# Reading a nanobody interface, one swap at a time

The target is a helix-turn-helix transcriptional regulator from Clostridiaceae.

Target sequence: MQTDNKKIIGANIKKARKSKSMTQLEVAEKINISRNYLSDLENGRYAPSSEKLLLLAKCLELDVNKILKQIEM

Starting nanobody, with both chains numbered sequentially as shown: QVQLVESGGGLVQAEGSLRLSCLVSGDISSVYGIGWYRQAPGKQREFVARINLLGDTNYADSVRGRFTISKDNSKKTLYLQMGSLQPEDTAVYYCRLFSPRDYWGQGTQVTVSS

Backbone model:
């Protein structure tokens, strides 16, 4: 049962990062956030702002439409 | 803190057109997309169209080619241009924000007579 959209978003970020074989530190440095904050995003503790989601999508080639379809459910 | 107000619904004859509007107010800093859903009597709410924060549009197969989603950021308004309307398009149409929280409008009725 998907009741937490923050976890949906975080799981997609983590999967995209791992598929590019990047560490959390490498991604965090690229988009100018702390590694701890990226970890919190990946674990669904926080949701990114629209600005940070755009940066992550560019960095990781995130499939934003996939995320939105999963939120639809 | 966020409000969505739909308008533009009404009664139209088959093959006619309508344009729906959705006025968005409040804090949209975590909005990843915006779109339209509809619910016909006795049916589940279904997806119609979406525009995401990258500007990509997506449509349900049943409306592709007949409906066009667009937005005017200066007016904070989302539009749905509906053409070639059929009786099966009759439903309450809802505006929705795609964000970590669910935000829905109250809906606007569209009725297509044969």

Every structure and binding outcome here is a computer prediction made on modelled interfaces, not a measurement.

## L53->A

In the starting design, binder L53 sits in CDR2 and rests against the target's S50, L53 and L54. Does the binder bind the target better with L53->A?

No, the prediction is far worse, so the starting design remains the running best. The model gives no reliable placement for A53, so its contacts can't be read. Alanine is much smaller than leucine, and lost greasy contact is a likely reason.

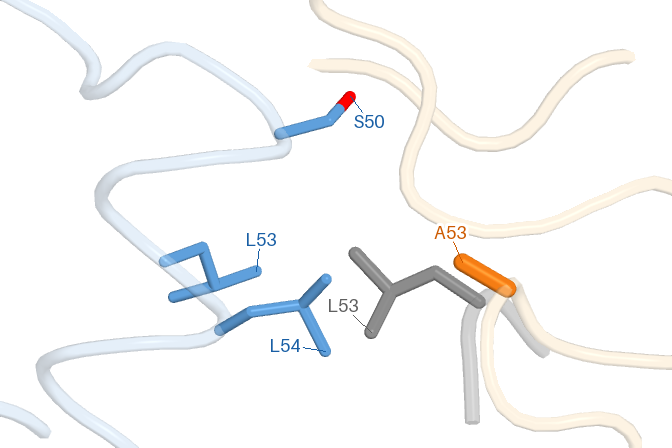
L53->A laid onto the earlier design's pose, with target S50, L53 and L54 (old side chain gray, new one orange, target residues blue). The close-ups each come from a single predicted structure, whose polar contacts are dashed; the text goes by what most predictions agree on, which may be fewer bonds.

## S30->R, N52->Q and S99->G

S30 (CDR1) only grazes the target's P48, S49 and S50. N52 (CDR2) touches V64 and hydrogen-bonds to N65, while S99 (CDR3) lies lightly near N5 and I71. How does the variant with all three swaps stack up against the running best on binding?

It is predicted to come out ahead, and becomes the running best. R30 now hydrogen-bonds to the backbone of the target's A47, Q52 keeps both of N52's contacts, and the backbone of G99 hydrogen-bonds to N5. Binder D56 also gains a hydrogen bond to N65, while binder L54 loses V64. Arginine's longer reach may help, but the three swaps came together and can't be credited separately.

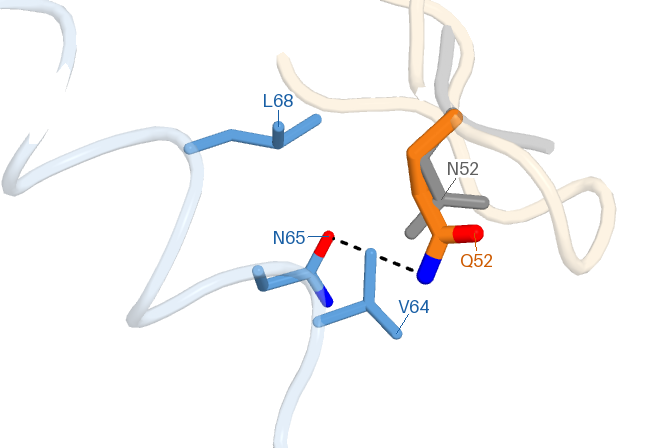
The N52->Q swap, with target V64, N65 and L68.

## S29->A

S29, in CDR1, hydrogen-bonds through its backbone to the target's S50. Is the binding of the binder to the target lower or higher after S29->A?

Much lower, by prediction, and the running best stands. A29 keeps no lasting contact with the target. Alanine has a backbone too, so the contacts show what is lost but not why.

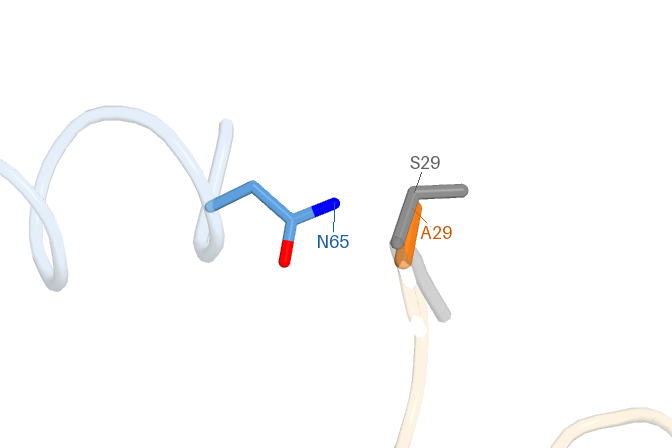
The S29->A swap, the old binder laid onto the new pose, with target N65.

## S29->Y

The same serine, with the same backbone bonds to the target's S50, now becomes a large aromatic residue. Give a verdict on S29->Y: tighter, looser, or same binding?

Far looser, the model predicts, so S29 stays. Y29 has no dependable modelled position. Bulk alone is not a full explanation, since the smaller alanine also fares badly here.

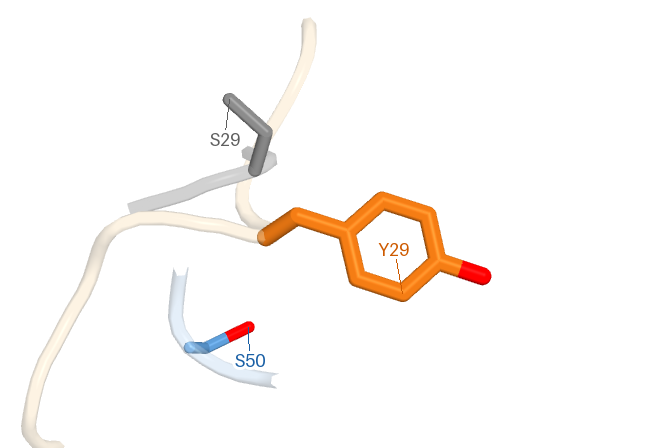
S29->Y laid onto the earlier design's pose, with target S50.

## Q52->N

Q52 touches the target's V64 and hydrogen-bonds to N65. This swap restores the starting residue while keeping R30 and G99. Does the binder bind the target better with Q52->N?

Yes, better, according to the prediction, and N52 is carried forward. N52 makes the same two contacts, while its neighbors L53 and L54 both gain V64 and D56 gives up its bond to N65. The shorter side chain may let those leucines settle against the target. As a single swap, this shows that glutamine was not what helped the earlier trio.

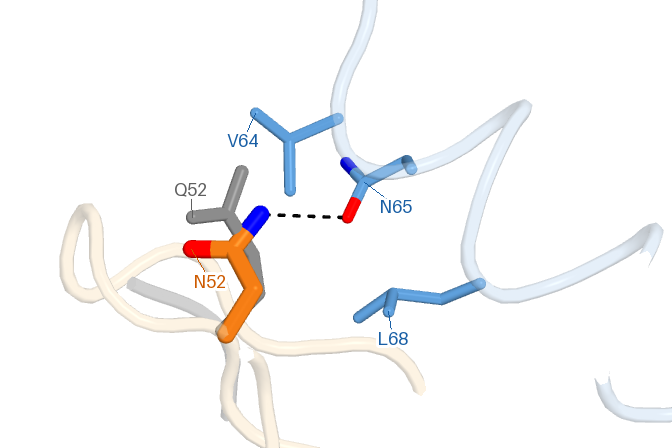
The Q52->N swap, with target V64, N65 and L68.

## N52->L and P100->V

N52 again meets the target's V64 and N65, and P100, in CDR3, rests against A47. How does the double variant stack up against the running best on binding?

Far behind it, in the model's estimate, so neither swap is kept. L52 now lies against the target's N65, L68 and K69, and V100 still meets A47. Elsewhere, V31 loses its backbone hydrogen bond to S50 and Y37 loses its contact with E72. Leucine's side chain cannot hydrogen-bond to N65, a likely part of the cost, though P100->V may share the blame.

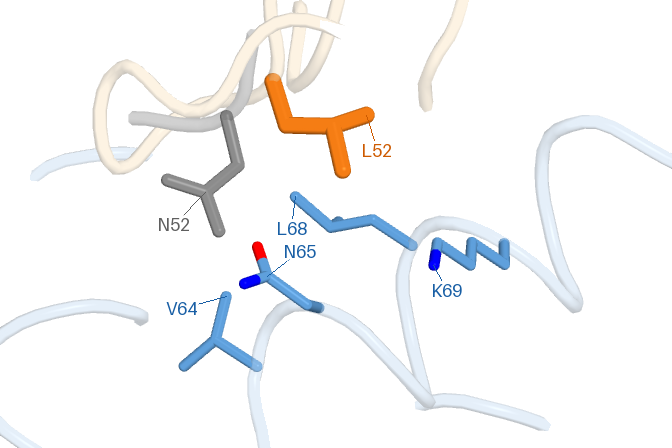
The N52->L swap, with target V64, N65, L68 and K69.

## S29->T and L53->P

S29 holds the target's S50 through its backbone, and binder L53 touches the target's S50, L53, L54 and V64. Is the binding of the binder to the target lower or higher after both swaps?

Much lower, as predicted, and the running best is unchanged. Neither new residue is placed reliably. Proline offers less greasy surface than leucine, which may matter, but the pair can't be separated.

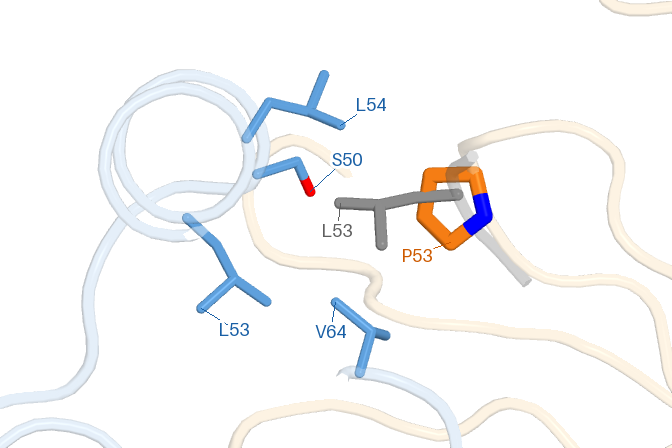
L53->P laid onto the earlier design's pose, with target S50, L53, L54 and V64.

## R50->S and G99->L

Binder R50, in CDR2, lies against the target's L68 and forms a salt bridge with E72. G99 offers its backbone to N5. Give a verdict on the pair: tighter, looser, or same binding?

Looser by a wide margin, the prediction says, and both swaps are dropped. Binder S50 still hydrogen-bonds to E72, but L99 finds no lasting contact, and S29 and R30 lose their hydrogen bonds to the target. Serine has no charge to pair with acidic E72, a probable share of the loss.

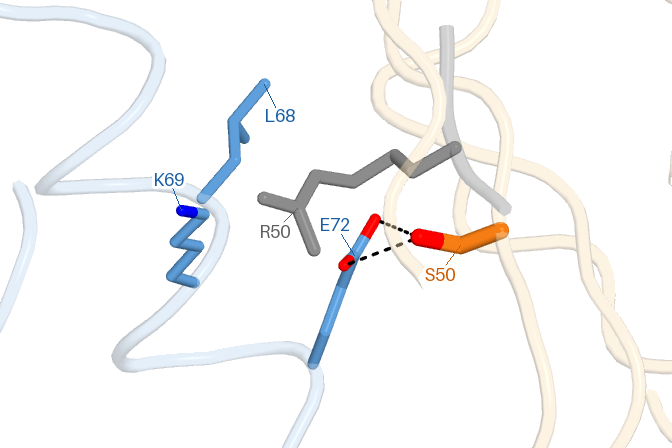
The R50->S swap, with target L68, K69 and E72.

## G33->S

G33, in CDR1, just brushes the target's L68. Does the binder bind the target better with G33->S?

No, it is predicted to bind far worse, and G33 stays. S33 makes no lasting contact. Nearby, Y32 trades the target's P48 for L68, and Y37 loses E72 altogether. Even a small added side chain may disturb these neighbors.

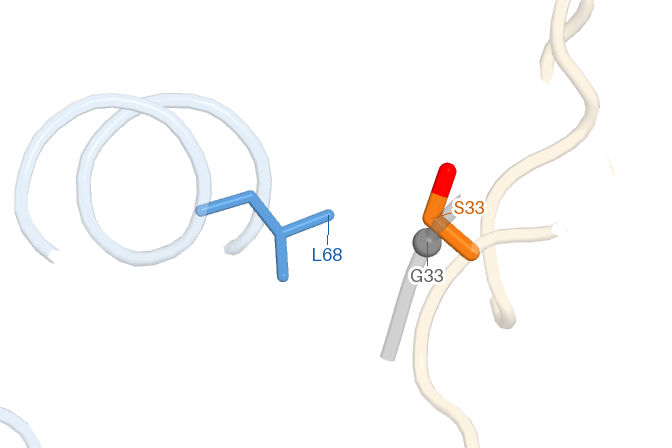
The G33->S swap, with target L68.

## R30->W and L54->V

R30 hydrogen-bonds to the backbone of the target's A47 and touches S49. Binder L54, in CDR2, rests on the target's L54 and V64. How does this double variant stack up against the running best on binding?

Behind it, by prediction, so both positions revert. W30 only skims the target's S50, and V54 only skims L54. V31's backbone bond to S50 also goes. Tryptophan lacks arginine's charge and valine is smaller than leucine; either could contribute.

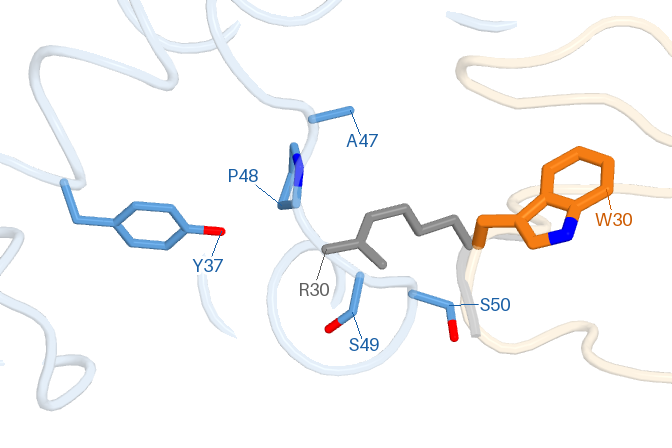
The R30->W swap, with target Y37, A47, P48, S49 and S50.

## R96->L

R96, in CDR3, is only lightly in touch with the target's I71 and E72. Is the binding of the binder to the target lower or higher after R96->L?

Lower, the model suggests, and R96 stays. L96 has no lasting contact, F98 loses L68, and V31 loses its bond to S50. Giving up a positive charge near acidic E72 is a plausible reason.

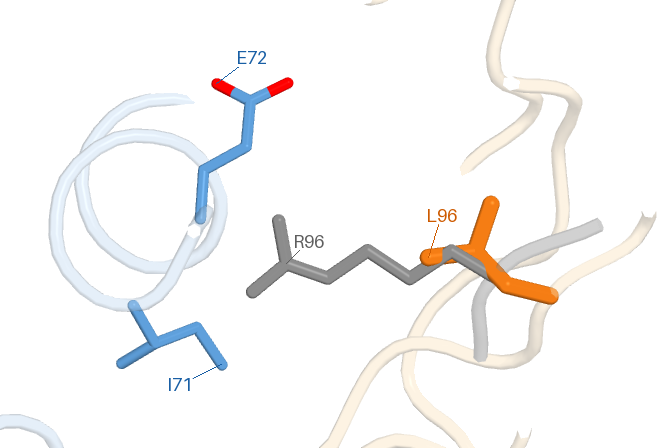
The R96->L swap, with target I71 and E72.

## N58->T and F98->L

N58, in CDR2, lightly touches the target's N65, while F98, in CDR3, lies against L68 and E72. Give a verdict on the two swaps: tighter, looser, or same binding?

Tighter, is the prediction, and both are carried forward. T58 touches N65 as lightly as before. L98 keeps L68 but drops E72, and binder L54 loses V64. Contacts are lost, not gained, so they don't explain the improvement.

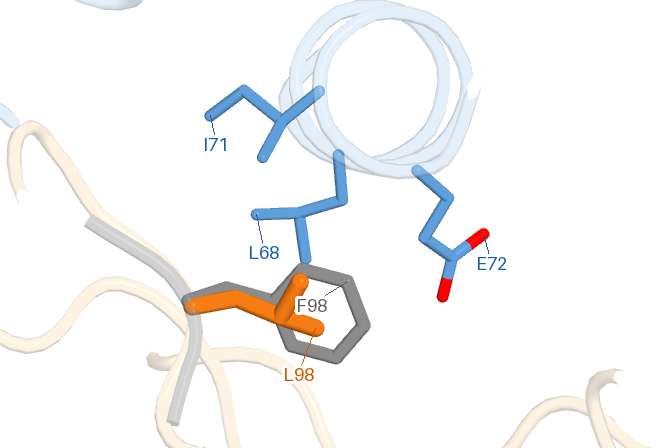
The F98->L swap, with target L68, I71 and E72.

## T58->N

T58 grazes the target's N65, and this swap restores asparagine while leaving L98 in place. Does the binder bind the target better with T58->N?

No, about the same, on the model's reckoning, so T58 stays in the running best. N58 makes the same light contact. That suggests F98->L accounts for most of the preceding gain.

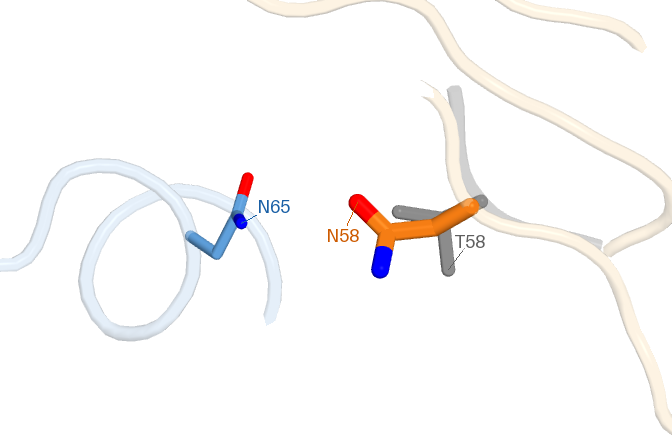
The T58->N swap, with target N65.

## G33->S and L98->F

G33 brushes the target's L68, and L98 rests against that same residue. How does this pair stack up against the running best on binding?

Well behind it, the prediction holds, and neither is kept. S33 hydrogen-bonds to the target's E72, and F98 reaches I71 and E72. Yet Y37 loses E72, while V31 and G99 lose their backbone bonds. The new contacts evidently don't compensate in the model.

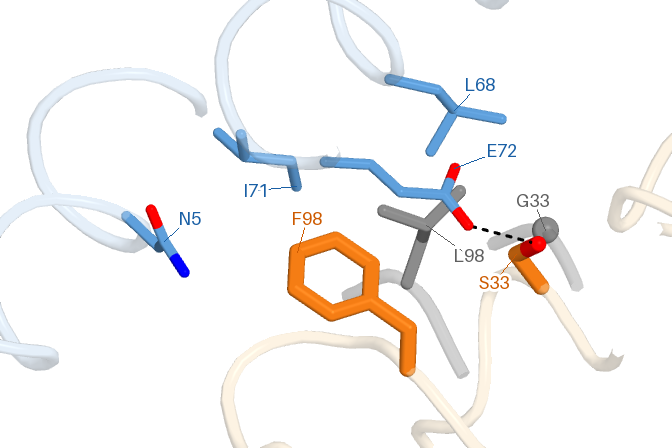
The L98->F and G33->S swaps, with target N5, L68, I71 and E72.

## L54->W and G99->D

Binder L54 rests on the target's L54, and the backbone of G99 hydrogen-bonds to N5. Is the binding of the binder to the target lower or higher after these swaps?

Much lower, by the model's account, so the running best holds. Neither residue can be placed with confidence. Both swaps add bulk, which may fit poorly, but their effects can't be divided.

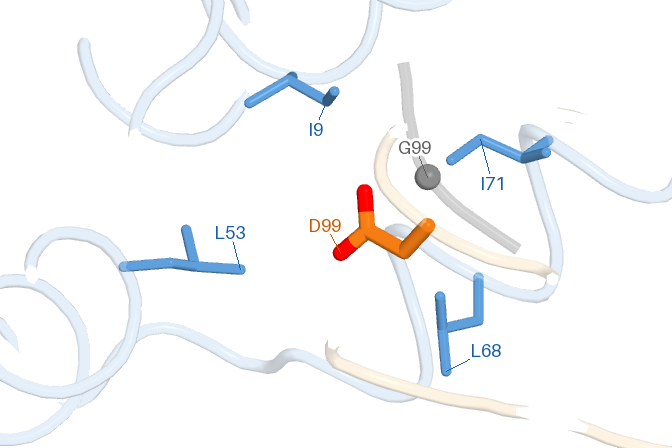
G99->D laid onto the earlier design's pose, with target I9, L53, L68 and I71.

## R30->N and L98->F

R30 bonds to the backbone of the target's A47 and touches S49; L98 meets L68. Give a verdict on the pair: tighter, looser, or same binding?

Looser, the model predicts, and both are dropped. N30 only skims P48, S49 and S50, while F98 shifts to E72. Asparagine is shorter than arginine and uncharged, which may explain the lost bond to A47.

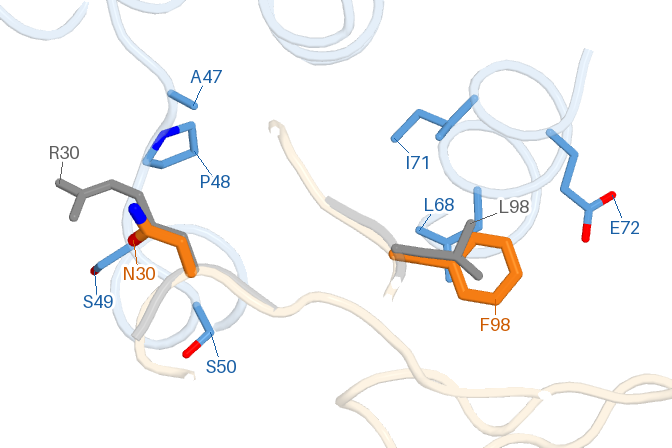
The R30->N and L98->F swaps, with target A47, P48, S49, S50, L68, I71 and E72.

## L98->F and P100->L

L98 rests on the target's L68, and P100 on I9 and A47. Does the binder bind the target better with both swaps?

No, worse, the prediction runs, and the running best stays. F98 moves to E72. L100 touches K6 and A47 and gains a backbone hydrogen bond to N5, but V31 loses its bond to S50 and binder L53 loses V64. The contacts are mixed and don't settle the cause.

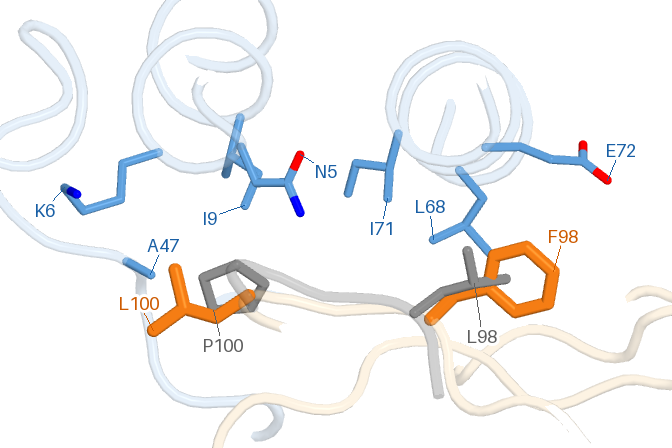
The P100->L and L98->F swaps, with target N5, K6, I9, A47, L68, I71 and E72.

## L53->V, L98->F and G99->S

Binder L53 touches the target's S50, L53, L54 and V64; L98 meets L68; G99 bonds to N5 through its backbone. How does the triple variant stack up against the running best on binding?

Far behind it, as modelled, so nothing changes. V53 only grazes S50 and V64, F98 touches L68 and E72, and S99 loses the bond to N5. Valine's smaller greasy surface probably contributes, but three swaps share the result.

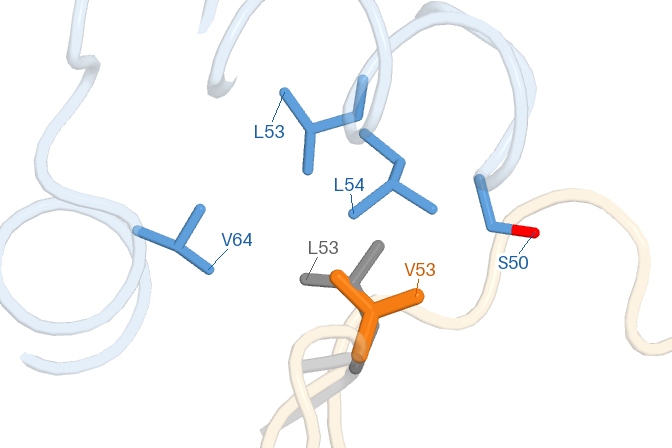
The L53->V swap, with target S50, L53, L54 and V64.

## The design that remains

The overall best is the design with R30, G99, T58 and L98, and with N52 as at the start. It is predicted to bind far better than the starting nanobody.

Final sequence: QVQLVESGGGLVQAEGSLRLSCLVSGDISRVYGIGWYRQAPGKQREFVARINLLGDTTYADSVRGRFTISKDNSKKTLYLQMGSLQPEDTAVYYCRLLGPRDYWGQGTQVTVSS

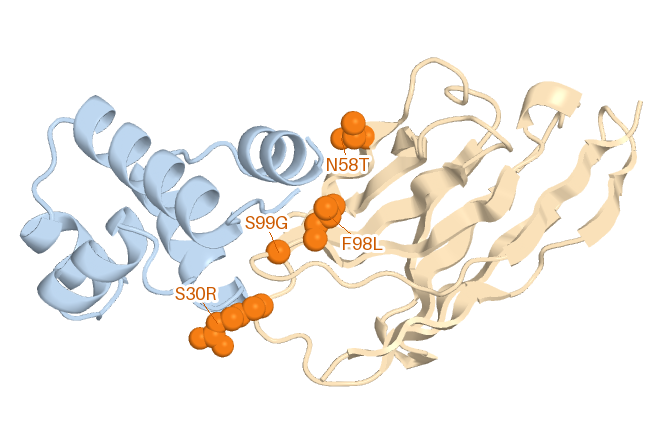
The whole final complex, target pale blue and binder pale orange, with side chains that differ from the start as orange spheres.

## What this target wants from a binder

The predictions favor leucine at binder position 53, against the target's greasy L53, L54 and V64. Alanine alone is costly there, and valine and proline appear only in losing combinations. Leucine at 54 also looks worth keeping, on less certain evidence.

Around that patch, polar and charged partners matter. N52 suits N65 better than glutamine does. R50 pairs with acidic E72, and R96 nearby is better kept than made leucine. R30 reaches A47, and both tested replacements sit in weaker pairs.

In CDR1, the predictions favor S29 and G33: single swaps at either are heavily penalized. G99 and P100 also look worth keeping, though their replacements were never tested alone. At 98, leucine seems preferable to phenylalanine, for reasons the contacts don't reveal. Position 58 accepts threonine or asparagine equally.

The main things to avoid are shrinking L53, disturbing S29 or G33, and trading a well-matched polar or charged residue for a greasy one.